The target was a DUF2914 domain-containing protein from Gammaproteobacteria, possibly a single domain of a longer chain. Its binding site spanned several strands, the adjoining loops and a short helical stretch.

Target sequence: MTKYITHALFSLLLLAVSSVAYSAETVTDSETVLSDNIRRAIITDSIVKREPASDLSNTSISTDVSKVYLFTEVIGKAGTMITHRWFLDGKLEAEVVLKIGGNRWRTNSSKTLDPTMHLGSWQVEVVDEKNHAIALVNFNYGE

The starting design, a 65-residue minibinder: DEEERFFRRIVEKFMNGQFSRRQAKQIYRWAKYYLKTYKVSPKVRKLILLFLKLYREKYGVEDDQ

Predicted complex (target, then binder):
Amino acid sequence: MTKYITHALFSLLLLAVSSVAYSAETVTDSETVLSDNIRRAIITDSIVKREPASDLSNTSISTDVSKVYLFTEVIGKAGTMITHRWFLDGKLEAEVVLKIGGNRWRTNSSKTLDPTMHLGSWQVEVVDEKNHAIALVNFNYGE
Amino acid sequence: DEEERFFRRIVEKFMNGQFSRRQAKQIYRWAKYYLKTYKVSPKVRKLILLFLKLYREKYGVEDDQ
């Protein structure tokens, strides 16, 4: 009899773990536009060990954050380049050309954000060497 | 065609309600910029114009710059 009571307690613990796991929803997947050449495109406030430490894509970023990155994982573009173009409310604010060294290449650009100048809706366009769009990522600053 | 598929995804995501109104507005501005800035194939041009039309049908016309 005691043996079966112990198994029932384990079942309850598993249910609790399952509940926590279901809360990991992906808002960024619905609004980020990717291509076969960009496996991931992620707005983050920190790069750790060559990976984004957070995903702030398609969110409103707090004005306490003073620098953000667009992380891109590039596929099938070895020996070419991509360009990250940063737009604030439709106005081009920065352009970064990134050389692609391998067939699966992680690279990023960054933008320093100033709450007196940079509040609003941001978009980062990613184009290939032919200026064809290969990703589009959105976020807001201070809204 | 990778560029064509990219813009087809934009149209599909918009039709499926996968952009917030705020983000759809930013994509609308960007798509007009893209059309003015880059040479695009007839198929890509058609897809961009379709997105612009669908956006205006859903949210109305604004005087744009």

Helix 1 of the binder lay along target V33 to D36 and H132 to A135, while helix 2 crossed the strands bearing target F87, Q123, E125 and L136. All structures and binding changes were predicted computationally, and none was confirmed by measurement. Every edit was to the binder, and the starting design served as the first running best.

Trial 1 was Q18E+Q26L. Q18, in the loop between the helices, rested on target S30, and Q26, in helix 2, touched target S121 and Q123 and hydrogen-bonded to both. The edited binder was predicted to bind more avidly and became the running best. E18 stayed on target S30. L26 kept the packing and the backbone bond to target Q123, so the lost bond to target S121 seemed dispensable. The contacts did not explain the gain.

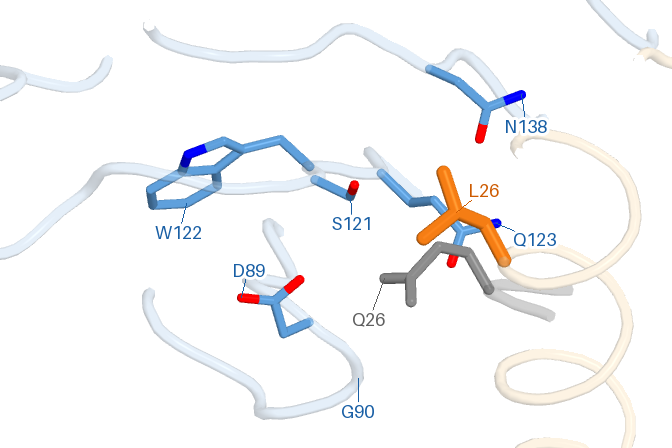
Q26L near target S121 and Q123, with the old side chain gray, the new one orange and target residues blue. The close-ups each come from a single predicted structure, whose polar contacts are dashed; the text follows the consensus of the predictions, so the two can differ.

Trial 2 was N16Q+Y33F. N16, in helix 1, had no lasting contact with the target, and Y33, in helix 2, lay against target F87. The computed outcome for engagement of the target was a loss. Q16 likewise found no partner and F33 still met target F87, leaving no evident cause at the interface.

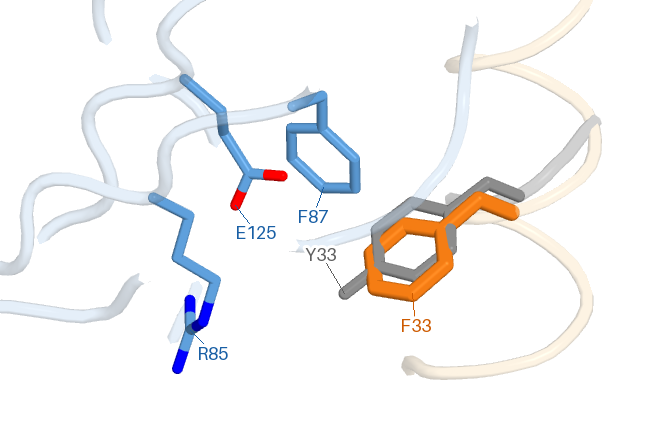
Y33F with target R85, F87 and E125.

Trial 3 was E2D+Y34F. E2, in helix 1, sat against the like-charged target D36. Y34, in helix 2, leaned on target A133 and hydrogen-bonded to the backbone of target N131 and A133. With these edits, predicted binding weakened sharply, and no reliable pose emerged. Phenylalanine lacks the hydroxyl for those bonds, a plausible cause, though E2D could have contributed.

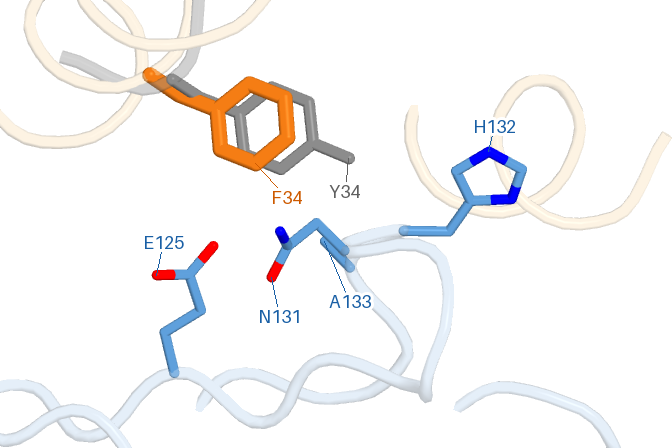
Y34F with target N131, H132 and A133.

Trial 4 was Q23L+L26K, both in helix 2. Q23 touched target E31 and N138, hydrogen-bonding to the latter, and L26 lay on target S121 and Q123. The pair left modelled binding about as it was and was not kept. L23 retained the packing without the bond, while K26 bonded to target N140 and the backbone of target W122 and F139. Gains and losses may have cancelled.

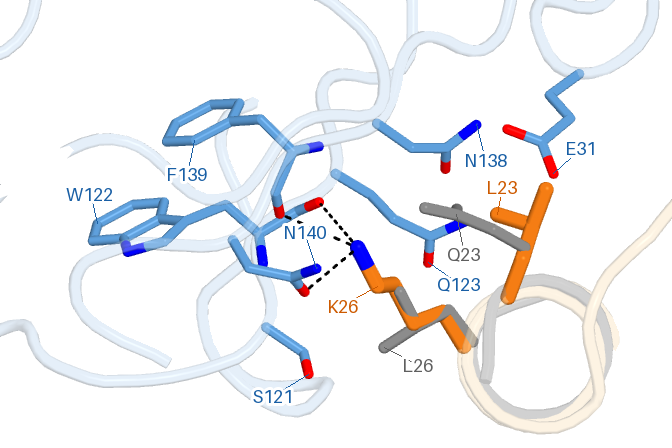
Q23L+L26K with target E31, W122, N138, F139 and N140.

Trial 5 was R9K+Q23N. R9, in helix 1, hydrogen-bonded to the backbone of target L34, and Q23 still met target E31 and N138. This binder was expected to bind more avidly than the running best, and replaced it. K9 preserved the backbone bond, N23 hydrogen-bonded to target E31, and binder R22 gained a bond to target S60. The shorter amide may have fitted this polar patch better, but its effect was not separated from that of R9K.

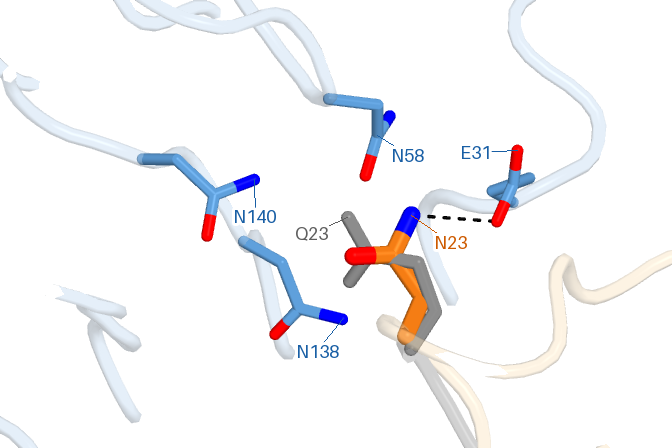
Q23N with target E31, N58 and N138.

Trial 6 was R5K+W30Y. R5, in helix 1, only grazed target D36. W30, in helix 2, covered target E125, A133 and L136 and hydrogen-bonded to target E125. The predicted outcome was a large loss of engagement. K5 formed a salt bridge with target D36 and Y30 kept the hydrogen bond, but Y30 missed target A133, and binder I27 came off target L136. The smaller ring probably covered this nonpolar patch less well than the indole had.

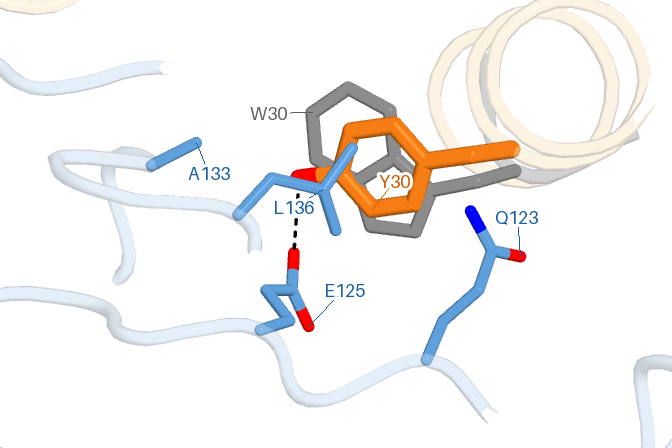
W30Y with target E125, A133 and L136.

Trial 7 was F6L+F19Y. F6, in helix 1, nestled among target V33, L34, A133, I134 and A135, and F19, in the loop, lay on target E31 and V33. With this pair, computed binding fell steeply. L6 lost target L34 and A135 while picking up target S35, and Y19 lost target V33. Either edit could have loosened the hydrophobic cluster around that valine.

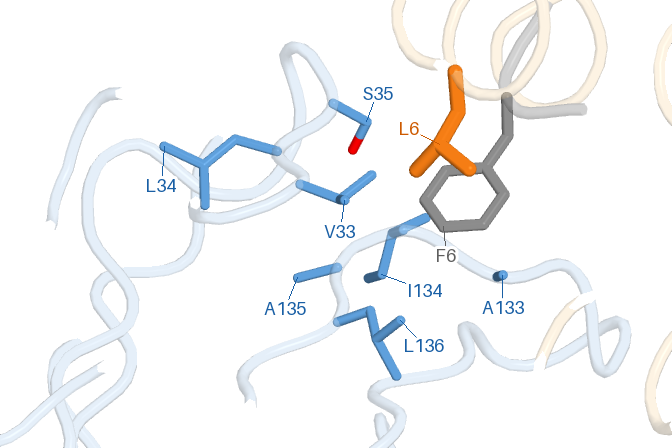
F6L with target V33, L34, S35, A133 and A135.

Trial 8 was S20R+Y34I. S20, in the loop, hydrogen-bonded to target E31 through both backbone and side chain, and Y34 held target A133 by packing and a backbone bond. The effect was to weaken predicted binding. R20 made a salt bridge with target E31 and a bond to the backbone of target N58. However, I34 merely brushed target E125, and binder Y38 lost its bond to that glutamate and its contact with target N131. Removing the tyrosine likely cost more than the arginine returned.

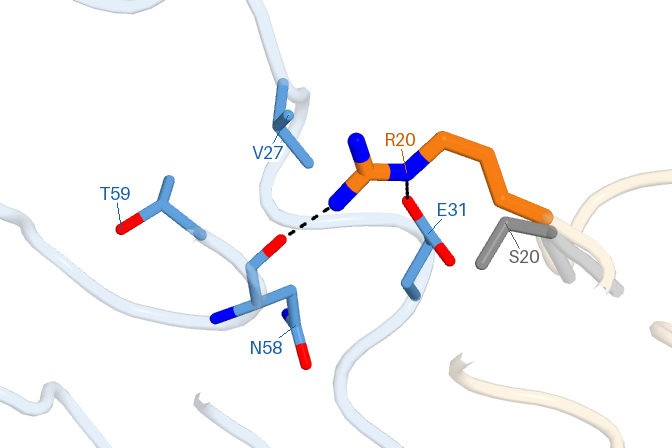
S20R with target E31 and N58.

Trial 9 was N23E+Y38N. N23 hydrogen-bonded to target E31 and touched target N138. Y38, in the loop after helix 2, bonded to target R85 and E125 and rested on target N131. The variant was predicted to bind far less avidly than the running best. E23 lost target E31, as did binder F19 and S20, which suggested repulsion between the carboxylates. N38 bonded only to target N131, apparently too short to replace the tyrosine, so both edits were suspect.

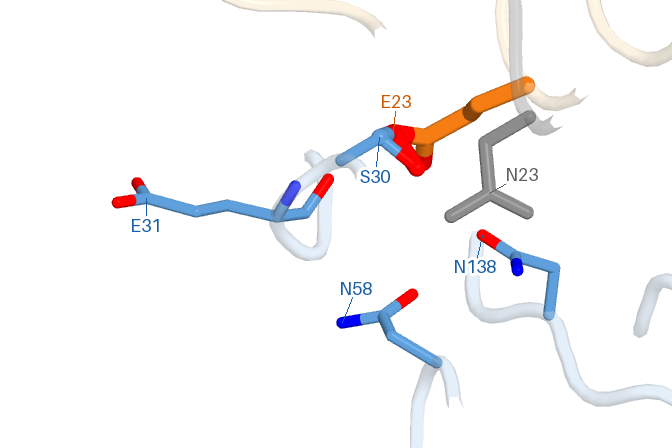
N23E with target S30, E31 and N138.

Trial 10 was R5Y+R22T. R5 skimmed target D36, while R22, in helix 2, hydrogen-bonded to target S60, N140 and the backbone of target E143. The modelled outcome for engagement was a loss. Y5 was as marginal as R5, and T22 scarcely reached target N140. The loss of arginine's long reach and hydrogen-bond donors at position 22 seemed the likelier cause.

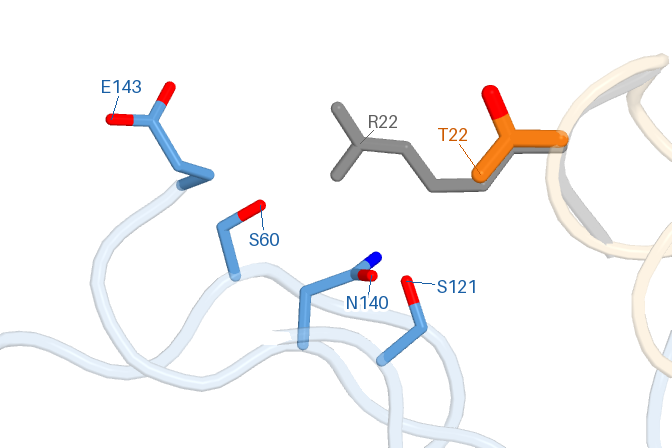
R22T with target S60, N140 and E143.

Trial 11 was F6Y+L26K. F6 occupied its site between target V33 and A135, and L26 touched target S121, Q123 and N138. With these edits, predicted binding held roughly steady, and the running best stayed. Y6 kept the ring's packing and added bonds to the backbone of target V33 and L136. K26 left target Q123 but bonded to target F139 and N140. The new bonds may only have repaid the cost of shedding water.

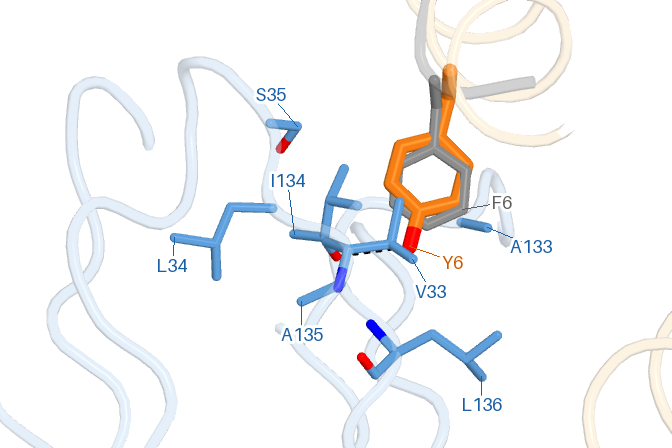
F6Y with target V33, L34, A135 and L136.

Trial 12 was E3D+F6A. E3, in helix 1, rested on target H132, and F6 bridged target V33 and L34 to target A133 through A135. The edits greatly weakened computed binding, and the binder could not be placed with confidence. A methyl group would leave the ring's site largely empty, which probably mattered more than shortening E3.

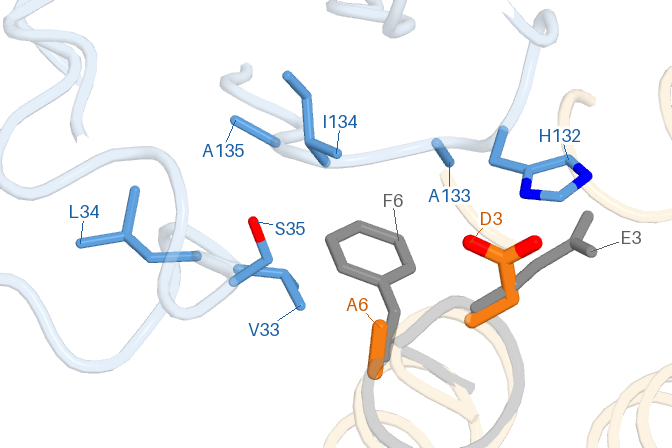
E3D+F6A laid onto the earlier design's pose, with target V33, H132, A133 and A135.

Trial 13 was L26N+Y33R. L26 lay across target S121, Q123 and N138, and Y33 met target F87. This binder was expected to bind about as avidly as the running best and was not carried forward. N26 hydrogen-bonded to target S121 and kept the backbone bond to target Q123, while R33 still lay on target F87. Binder R22 and R29 gained salt bridges to target E143 and D89, respectively. Neither edited position appeared to demand one kind of side chain.

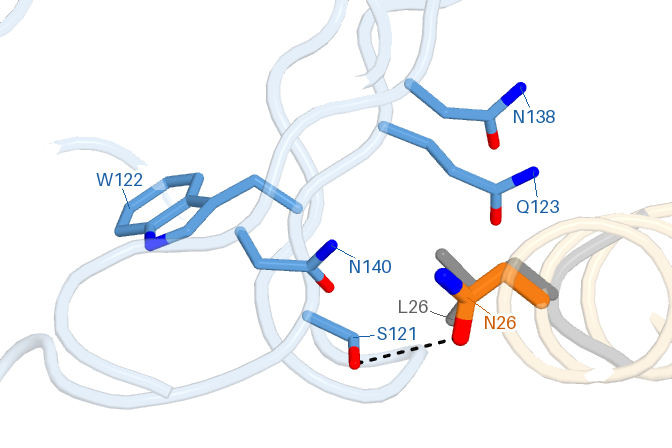
L26N with target S121, Q123 and N138.

Trial 14 was E2Q+I27N. E2 made only glancing contact with target D36 and N37, and I27, in helix 2, sat on target L136. The predicted outcome was an improvement, and this became the running best. Q2 settled on target S35 and bonded to the backbone of target A133. N27 stayed on target L136 and added hydrogen bonds to target Q123 and N138. Removing a negative charge near an aspartate and pairing an amide with the target's amides could each have helped.

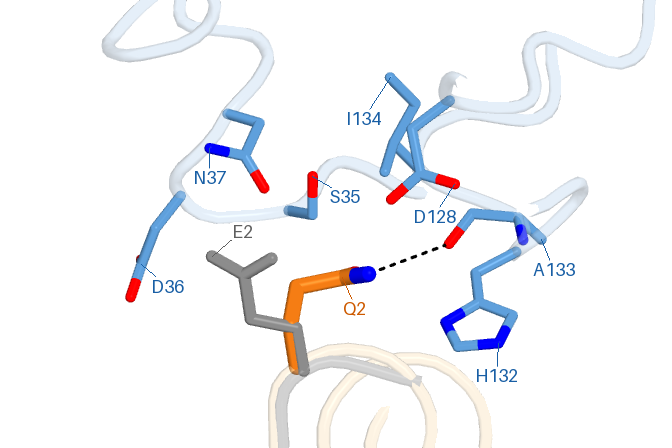
E2Q with target S35, D36 and A133.

Trial 15 was I10F+L26F. I10, in helix 1, touched target V33, and L26 remained on target S121, Q123 and N138. With both rings in place, modelled binding changed little, so neither was kept. F10 extended to target L136 and F26 to target D89, but F26 left target N138 and binder Q2 lost its bond to target A133. The added bulk seemed to trade one contact for another.

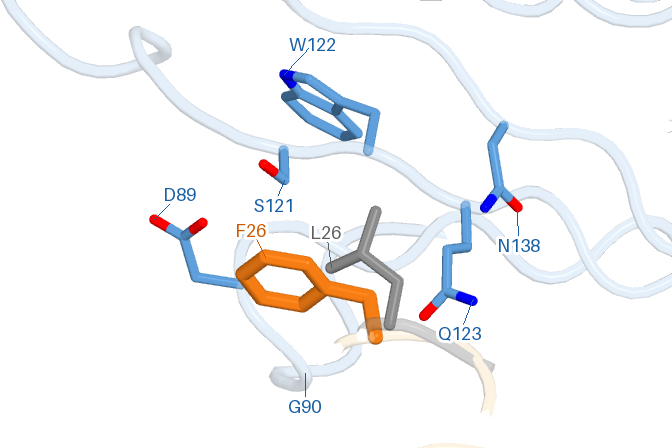
L26F with target D89, S121, Q123 and N138.

Trial 16 was E3Q+Y34S. E3 leaned on target H132, and Y34 lay against target A133, bonded to its backbone. The pair lowered predicted binding. Q3 still touched target H132, but S34 had no persistent partner and binder Q2 lost its bond to target A133. Serine presumably could not deliver a hydroxyl that far, consistent with the earlier losses when this tyrosine was replaced.

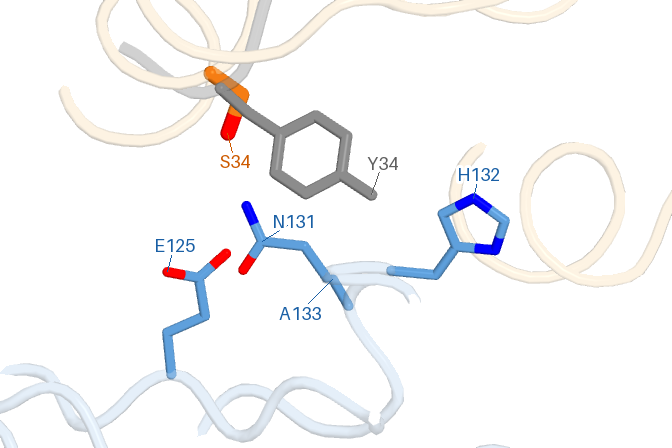
Y34S with target N131 and A133.

Trial 17 was F6Y+K9E. F6 held its usual site, and K9 lay on target V33 and bonded to the backbone of target L34. This binder was predicted to bind far less avidly than the running best, and no dependable pose was found. Since F6Y had been tolerated in another pairing, K9E was the stronger suspect. Glutamate cannot donate that hydrogen bond, and it would face an acidic stretch containing target E31 and D36.

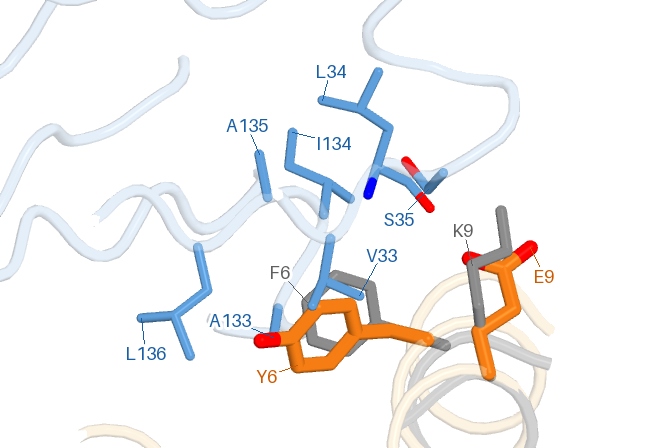
F6Y+K9E laid onto the earlier design's pose, with target V33, L34 and A133.

The best design overall came from trial 14 and carried E2Q+R9K+Q18E+Q23N+Q26L+I27N. It was predicted to bind far better than the start, with a confidently modelled interface.

Final sequence: DQEERFFRKIVEKFMNGEFSRRNAKLNYRWAKYYLKTYKVSPKVRKLILLFLKLYREKYGVEDDQ

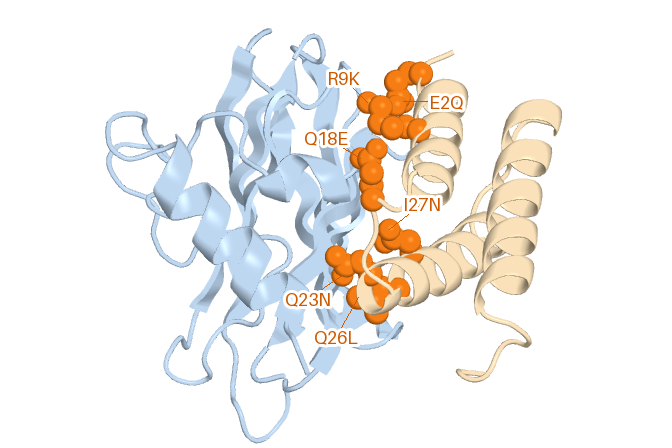
The final complex, with the target pale blue, the binder pale orange and side chains that differ from the start shown as orange spheres.

The predictions favored a binder built on aromatic anchors, although paired edits left each residue's share an inference. Binder position 6 wanted phenylalanine or tyrosine between target V33 and A135, with F19 alongside. W30 covered target A133 and L136, Y34 reached the backbone of target A133, and Y38 bonded to target R85 and E125.

Around these anchors, the predictions favored hydrogen-bond donors: lysine or arginine at binder position 9 for the backbone of target L34, arginine at 22 for target N140, and neutral amides at 2, 23 and 27 for target A133, E31 and Q123, respectively. Binder position 26 accepted varied side chains, and 33 tolerated arginine. The changes to avoid were shrinking the anchors, removing the hydroxyl of Y34, shortening R22, and placing acids at binder positions 9 or 23. Extra bulk or new salt bridges did not reliably improve predicted binding.